Interviewer: The target here is beta-crystallin B2, a structural protein of the eye lens. The site is a face of strands and loops where greasy and aromatic patches sit among isolated charges of both signs, with glycines and prolines between them. A binder has to cover the grease, answer the charges and follow the uneven surface. We start from these two chains.
Target sequence: MASDHQTQAGKPQSLNPKIIIFEQENFQGHSHELNGPCPNLKETGVEKAGSVLVQAGPWVGYQYPGYRGLQYLLEKGDYKDSSDFGAPHPQVQSVRRIRDMQWHQRGAFHPSN
Starting binder sequence: MSEIVKYLLREFRKMVKTMTIEELKDYLEASKIRRMLLKNKTKRELADEQFKIIKKRLKELEQ

Backbone model:
Amino acid sequence: MASDHQTQAGKPQSLNPKIIIFEQENFQGHSHELNGPCPNLKETGVEKAGSVLVQAGPWVGYQYPGYRGLQYLLEKGDYKDSSDFGAPHPQVQSVRRIRDMQWHQRGAFHPSN
Amino acid sequence: MSEIVKYLLREFRKMVKTMTIEELKDYLEASKIRRMLLKNKTKRELADEQFKIIKKRLKELEQ
């Protein structure tokens, strides 16, 4: 890593996913990698957000599909369990980046990752 | 209040208008617990405001 690299210019996000959602706590179990909005996590086979890694954000997680329910703000960082992002249960069934919402650039927030 | 929180609350207010009383009661219970879990100021502010919005909507519907 420090002196040698595998990364190529323009190399795709599959090597650097923006968010990884794990079914179990402490980054265990089945996982699903996302680089864009997901309106229905049920279709991915990972219906629970037991733990979450946000490599580029921020994202918003929602209790239900279609971006419904309580909103959980997911800034860059590691969330070892759902309490770390404020969810009493690991129920997050849709997720999207703030930039994928219809949020105009006038805001001070510009997630360029 | 950050611009992100303001934007999310605007969307949340629209969303709660489409929720049933039963859904809102479930949200209220989850929201009480959520406020206790969070230490980050921004996330806590979002959770506190969402709690208030849910309570207000329930009051409107149960009258």

Designer: The binder is a small bundle of three helices. In the model, helix 1 runs past the target's Trp103, Met101 and Gln71 towards Arg68. Helix 2 covers Leu70, Gly86 and Pro88, and helix 3 reaches Leu73, Tyr79 and Glu75. Every verdict on binding I give is a prediction, resting on how a modelled interface scores and not on an experiment. The structures are computed too.

Interviewer: The first step is Ile4Phe, near the start of helix 1. What does the isoleucine do there?

Designer: It rests against the target's Trp103, a greasy contact at one end of the interface. With phenylalanine, computed binding goes down, so the starting design remains the best design so far. The new ring finds no settled position in the model. My inference is that the larger, flat side chain fits this spot less well than the compact isoleucine.

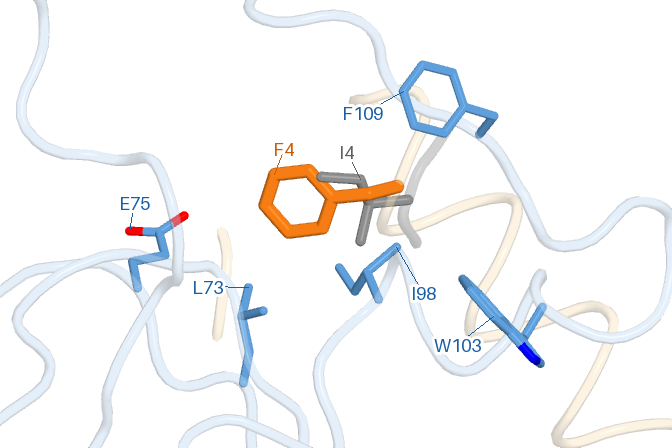
Binder mutation Ile4Phe, with the old side chain in gray, the new one in orange and target residues including Ile98 and Trp103 in blue. These views use one predicted model apiece and draw its polar contacts as dashes; the discussion ignores those that don't recur across predictions.

Interviewer: Next is Arg34Ala, in the middle of helix 2. What is at stake?

Designer: The arginine's side chain hydrogen-bonds to the backbone of the target's Gln71 and lies over Tyr72 and Gly86. On replacing it, computed binding goes up by a large margin, and Ala34 is carried forward. The alanine touches only Gly86. Elsewhere, the binder's Met15 gains Tyr62 and Gln50 gains Leu70, while Leu37 loses Pro88. Probably a long, charged side chain costs more to bury here than its hydrogen bond returns.

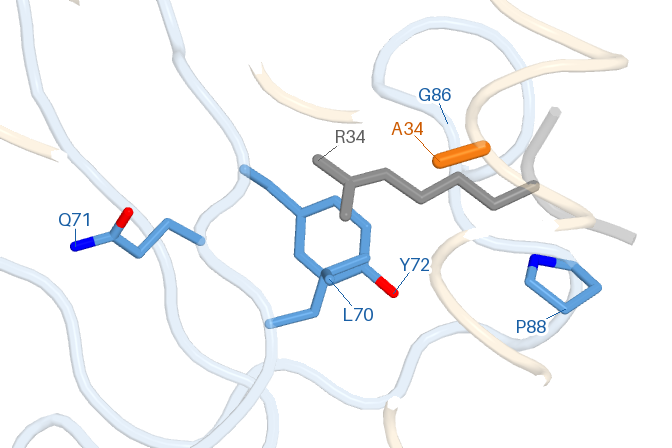
Binder mutation Arg34Ala beside the target's Gln71, Tyr72 and Gly86.

Interviewer: Asp26Ile comes next, near the start of helix 2. Does the aspartate have a partner?

Designer: Yes, it hydrogen-bonds to the target's Tyr64. Even so, computed binding goes up with isoleucine, which joins the best design so far. Ile26 merely grazes Tyr64, so the contacts don't explain the gain. One possibility is that the charged aspartate pays more to shed its water than the bond gives back.

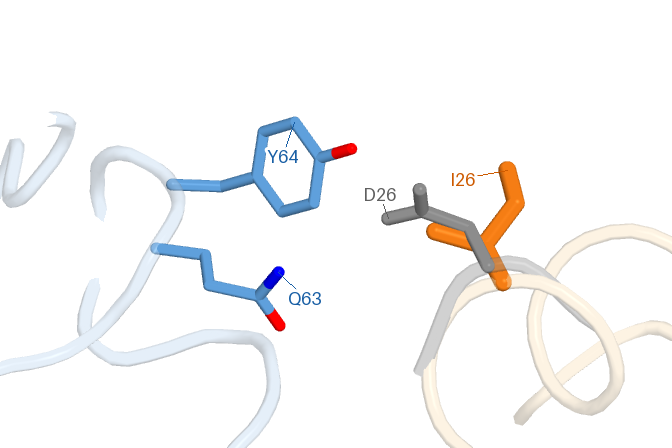
Binder mutation Asp26Ile near the target's Gln63 and Tyr64.

Interviewer: The next step joins three mutations, Arg10Ser + Asn40His + Leu46Gln. Where do they sit?

Designer: Arg10, on helix 1, has no lasting contact with the target. Asn40, in the loop before helix 3, brushes Glu75, and Leu46, on helix 3, lightly touches Gln71 and Leu73. Together they send computed binding down, and the step is dropped. Gln46 keeps the same light touch, His40 has no steady contact, and the binder's Lys43 loses Leu73. A polar glutamine beside Leu73 is a plausible part of the cost, but nothing here separates the three.

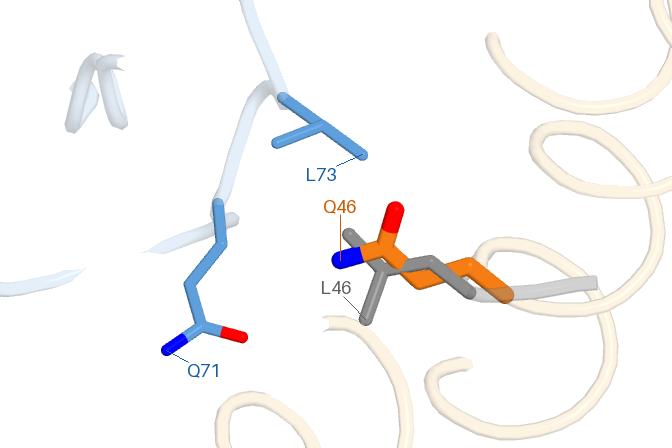
Binder mutation Leu46Gln near the target's Gln71 and Leu73.

Interviewer: Now Ser31Thr + Ile33Pro + Ala34Val, all on helix 2. What do the old residues touch?

Designer: Ser31 sits on the target's Leu70, Ile33 on Pro88 and Ala34 on Gly86. The triple mutation makes computed binding go down severely, so it is not kept. Thr31 only skims Leu70 and Pro33 has no steady contact, though Val34 reaches Gly86, Ala87 and Pro88. At the far end, the binder's Ile4 lets go of Trp103. Proline fits poorly inside a helix, so it is a natural suspect, but the step can't assign blame.

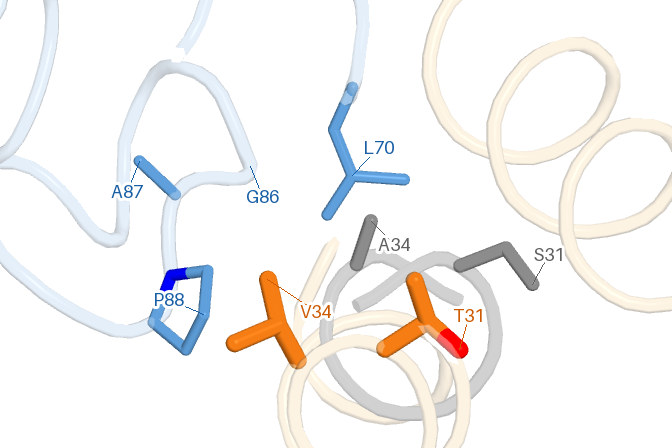
Binder mutations Ser31Thr and Ala34Val near the target's Leu70, Gly86, Ala87 and Pro88.

Interviewer: What about Ser31Thr by itself?

Designer: This tests the position cleanly, again starting from serine resting on the target's Leu70. Computed binding goes down a long way, and serine stays. Threonine still touches Leu70, yet the surroundings shift: the binder's Glu23 loses its salt bridge with Arg68, and Leu8 loses Met101. The likely reason is size, since threonine is bulkier than serine and this helix seems to lie close to the target.

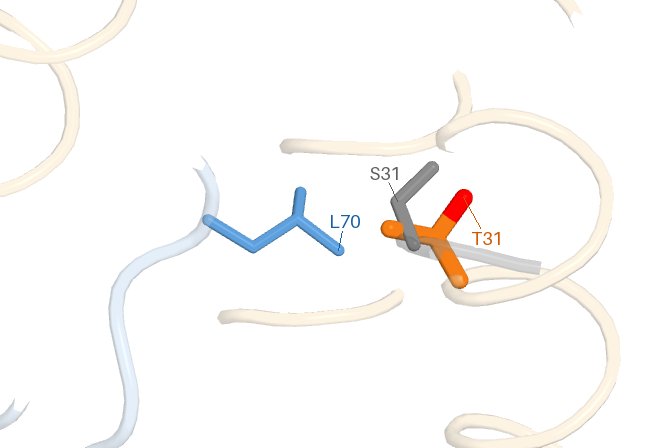
Binder mutation Ser31Thr against the target's Leu70.

Interviewer: Asn40Glu goes back to the loop before helix 3. What might a negative charge do there?

Designer: The asparagine only brushes the target's Glu75. With glutamate, computed binding hardly moves, and the best design so far is unchanged. The new side chain places like charge near Glu75, which should be unfavorable. The binder's Tyr7 also loses its hydrogen bond to the backbone of Met101, while Glu11 gains Tyr62. Perhaps the repulsion is weak, or is offset by small shifts like these.

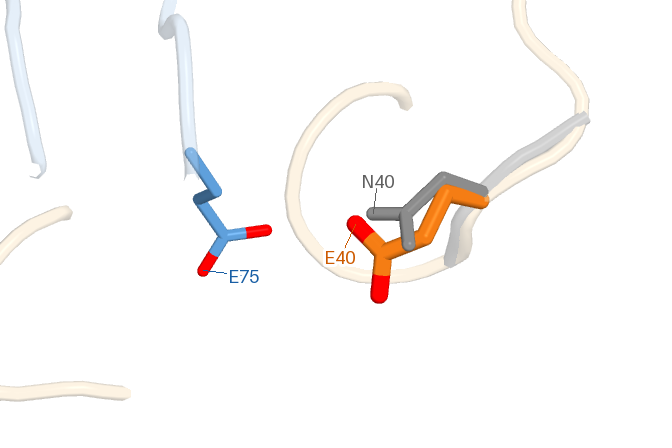
Binder mutation Asn40Glu near the target's Glu75.

Interviewer: Then there is Thr42Glu + Lys59Arg + Glu62Gln, all on helix 3. Do these residues reach the target?

Designer: Only Thr42 does, with a light touch on Leu73. Lys59 and Glu62 have no steady contact. The combined result is flat, with computed binding staying about level, so the mutations are not carried forward. Glu42 lies more firmly on Leu73 but brings like charge near Glu75, and those effects may cancel. Arg59 and Gln62 still touch nothing steadily.

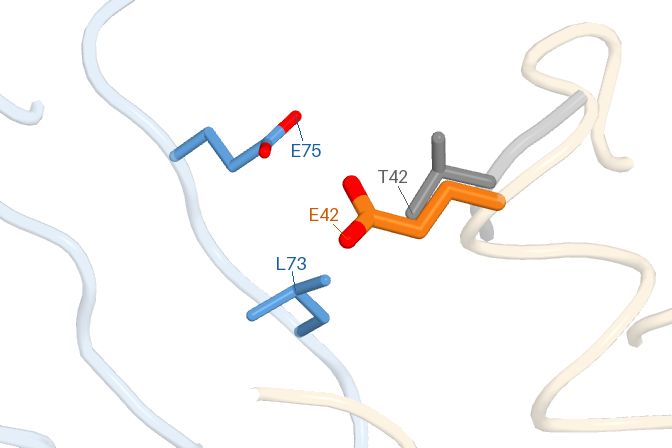
Binder mutation Thr42Glu near the target's Leu73 and Glu75.

Interviewer: Ala30Phe + Ile33Trp + Leu46Ile puts two large aromatics on helix 2. What do they replace?

Designer: Ala30 sits on the target's Leu70, Ile33 on Pro88, and Leu46 lightly on Gln71 and Leu73. Computed binding goes down steeply, and all three are left out. This happens despite more contact: Phe30 spreads over Gln63, Leu70, Pro88 and His89, Trp33 keeps Pro88, and Ile46 sits on Leu73. The bulky rings may strain the fit of helix 2, though the step doesn't show which mutation does the harm.

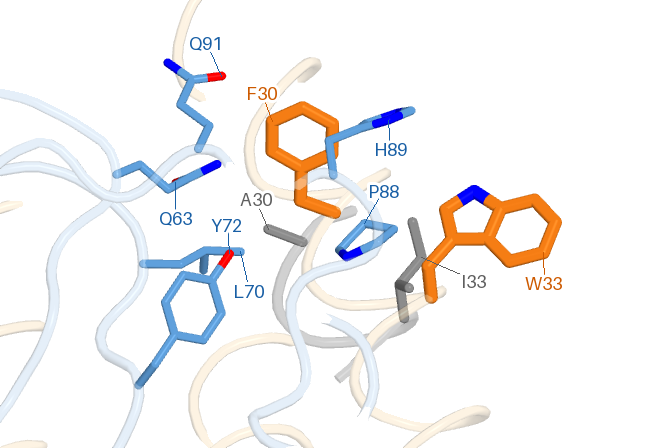
Binder mutations Ala30Phe and Ile33Trp near the target's Gln63, Leu70, Pro88 and His89.

Interviewer: Ala34Val now stands alone. What is the alanine doing at this point?

Designer: It touches the target's Gly86, with little side chain to accommodate. Valine makes computed binding go down sharply, so Ala34 remains. Val34 still meets Gly86, but the binder's Ser31 and Gln50 both lose Leu70, and Glu23 loses its salt bridge with Arg68. Size again looks like the simplest explanation, as valine adds bulk without adding charge or polarity.

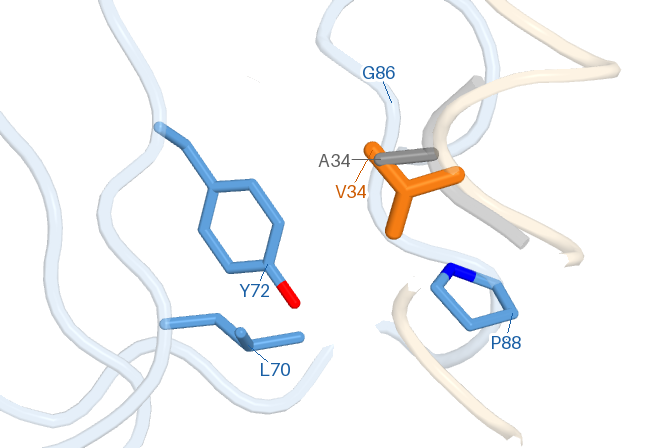
Binder mutation Ala34Val near the target's Leu70, Tyr72, Gly86 and Pro88.

Interviewer: Consider Glu11Lys + Phe12Ile + Ala30Asp. What do those three contribute beforehand?

Designer: Glu11, on helix 1, grazes the target's Gln71 and Met101. Its neighbor Phe12 lies on Leu70 and Gln71, and Ala30, on helix 2, covers Leu70. Computed binding goes down heavily, and the step is rejected. Lys11 puts positive charge near the target's Arg96, Ile12 only skims Gln71, and Asp30 hydrogen-bonds to Gln63 and touches Pro88. Like charge and the lost aromatic contact could both hurt, but they can't be separated here.

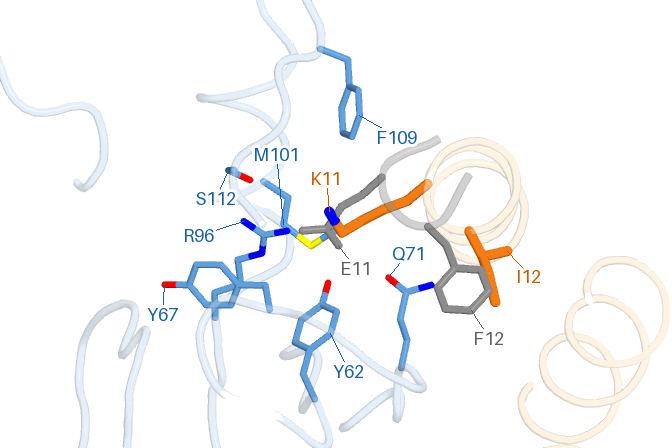
Binder mutations Glu11Lys and Phe12Ile near the target's Gln71, Arg96 and Met101.

Interviewer: Lys43His changes a charged residue on helix 3. What does the lysine hold?

Designer: It forms a salt bridge with the target's Glu75 and rests on Leu73 and Tyr79. With histidine, computed binding shows no real change, and lysine stays in the best design so far. His43 hydrogen-bonds to Glu75 and keeps Leu73, but gives up Tyr79. That polar link probably makes up for much of the lost salt bridge.

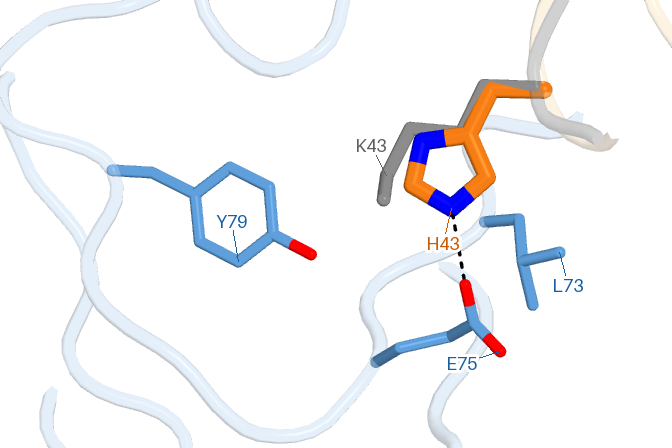
Binder mutation Lys43His near the target's Leu73, Glu75 and Tyr79.

Interviewer: Glu3Asp keeps the charge and shortens the side chain. Where is it?

Designer: It is near the start of helix 1, where Glu3 touches the target's Trp103. Computed binding comes out about even, so glutamate stays. Asp3 has no steady contact, and the binder's Tyr7 loses Trp103 as well, while Glu11 gains Tyr62. The contact made by Glu3 seems to matter little to the prediction.

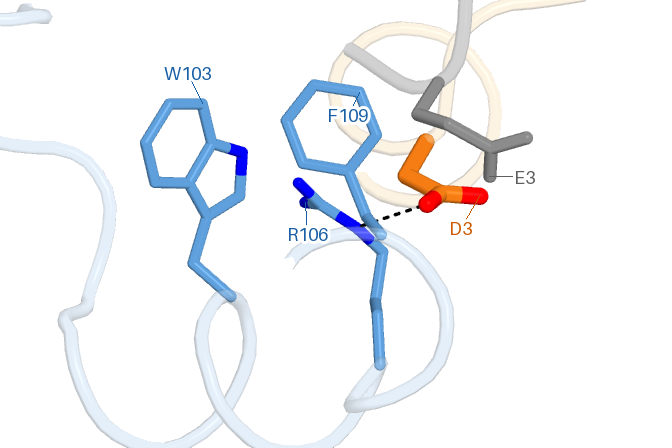
Binder mutation Glu3Asp near the target's Trp103, Arg106 and Phe109.

Interviewer: With Ala34His, position 34 gets a polar ring. Could it find more to hold than alanine does?

Designer: Alanine touches only the target's Gly86, so there is room to hope. Yet computed binding goes down, and alanine is kept. His34 does find more: it reaches Leu70, Tyr72 and Gly86, and its side chain hydrogen-bonds to the backbone of Gly86. Meanwhile the binder's Ile4 and Tyr7 both lose Trp103. The local gains probably don't repay the cost of fitting a larger polar group.

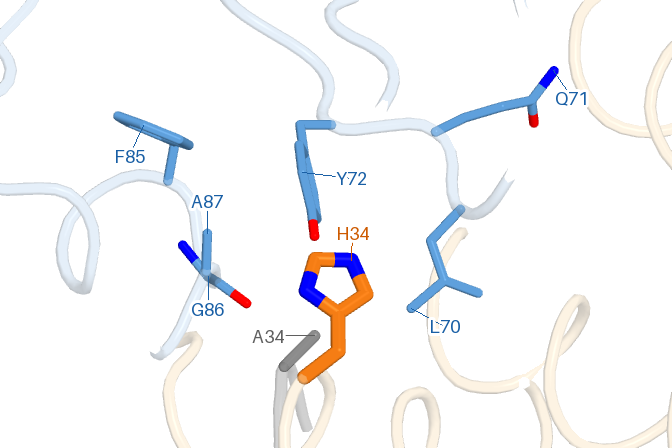
Binder mutation Ala34His near the target's Leu70, Tyr72 and Gly86.

Interviewer: The next step is Glu11Phe + Ile26Thr + Leu38Phe. What are the starting contacts?

Designer: Glu11 grazes the target's Gln71 and Met101, Ile26 grazes Tyr64, and Leu38, in the loop after helix 2, sits on Phe85 and Gly86. Computed binding goes down by a wide margin, and none of the three is adopted. Phe11 settles on Met101, Thr26 has no steady contact, and Phe38 keeps Gly86 but loses Phe85. The binder's Ala34 also comes away from Gly86. The larger ring at 38 may disturb that corner, but the cause stays open.

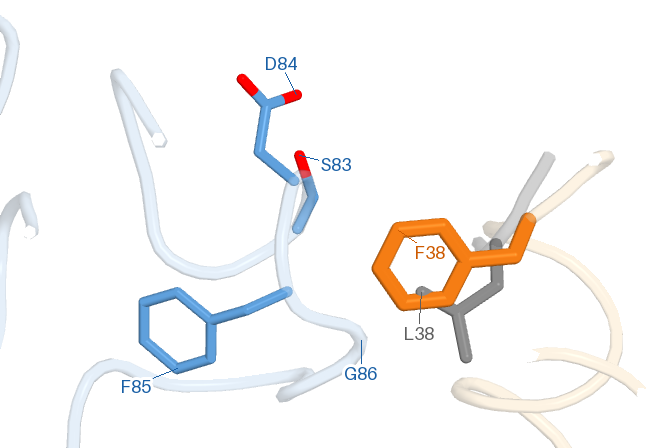
Binder mutation Leu38Phe near the target's Phe85 and Gly86.

Interviewer: Phe12His + Ala34His + Gln50Leu touches all three helices. What does each old residue offer?

Designer: Phe12 lies on the target's Leu70 and Gln71, Ala34 on Gly86, and Gln50 rests on Leu70 while hydrogen-bonding to Gln71. Computed binding goes down drastically, so the step is discarded. His12 and Leu50 only skim Gln71, and His34 makes the same contacts as when tried alone. That mutation is unfavorable by itself. Losing the aromatic at 12 and the polar group at 50 may add to the damage, in shares we can't tell.

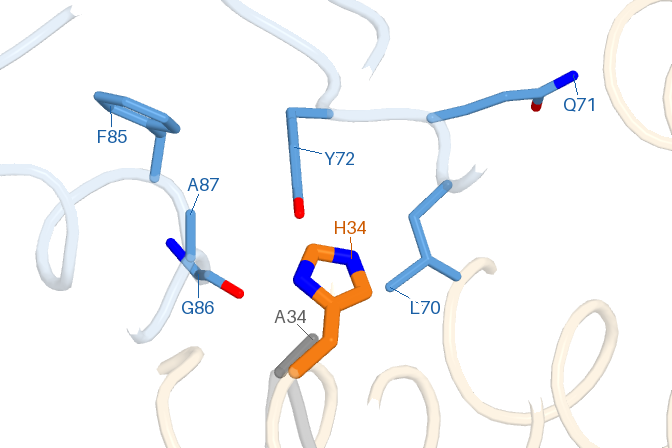
Binder mutation Ala34His, from the triple step, near the target's Leu70, Tyr72 and Gly86.

Interviewer: And Met19Ser + Ser31Ala + Glu62Gln?

Designer: Met19, in the loop between helices 1 and 2, has no steady contact, nor does Glu62. Ser31 rests on the target's Leu70. Together the mutations make computed binding go up, and all three are carried forward. Ser19 hydrogen-bonds to Arg68, Ala31 stays on Leu70, and Gln62 still touches nothing. The binder's Ile4 also gains Pro58 and Ile98. A small, nonpolar alanine suits Leu70, and serine gives Arg68 a polar partner, but the step doesn't divide the credit.

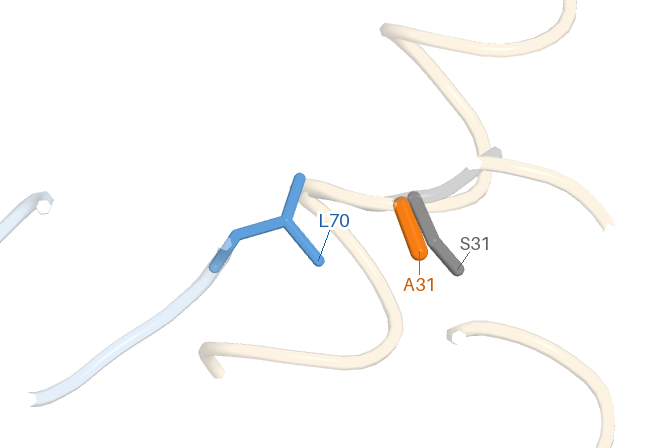
Binder mutation Ser31Ala against the target's Leu70.

Interviewer: Where does that leave the design?

Designer: This last version is the best overall, with computed binding far above the start. It carries Arg34Ala, Asp26Ile, Met19Ser, Ser31Ala and Glu62Gln.
Final binder sequence: MSEIVKYLLREFRKMVKTSTIEELKIYLEAAKIARMLLKNKTKRELADEQFKIIKKRLKELQQ

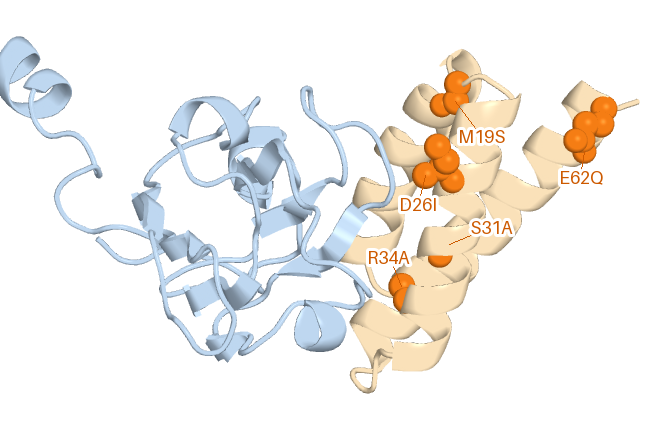
The whole final complex, with the target in pale blue, the binder in pale orange and the side chains that differ from the start as orange spheres.

Interviewer: So what does this target want from a binder?

Designer: Above all, the predictions favor small residues where helix 2 crosses Leu70 and Gly86. At position 34, alanine does better than arginine, valine or histidine. At 31, threonine is clearly unfavorable, and alanine arrives with a gain shared by two other mutations. Alanine at 30 also looks sensible, since phenylalanine and aspartate appear only in steps that fall, though never alone.

Around that center, the predictions favor greasy side chains of the right shape: isoleucine rather than phenylalanine at 4, facing Trp103, and isoleucine rather than aspartate at 26. Keeping Phe12 on Leu70 and Gln71, Ile33 on Pro88, and Leu38 on Phe85 and Gly86 is reasonable, but their replacements are tested only in groups.

For the charges, position 43 wants a partner for Glu75, and lysine and histidine serve about equally. Near Arg68, the model uses Thr18, Ser19 and Glu23, though only Ser19 comes from a mutation, and a shared one. Gln50 looks worth keeping for its polar link to Gln71. Positions 3 and 40 tolerate the changes tried.

What to avoid is bulk against Leu70 and Gly86, even when it brings extra contacts or a hydrogen bond. Positive charge near Arg96 is also a poor bet, on weaker evidence. The broader lesson is that the number of contacts is a poor guide here, and how well the helix fits seems to count for more.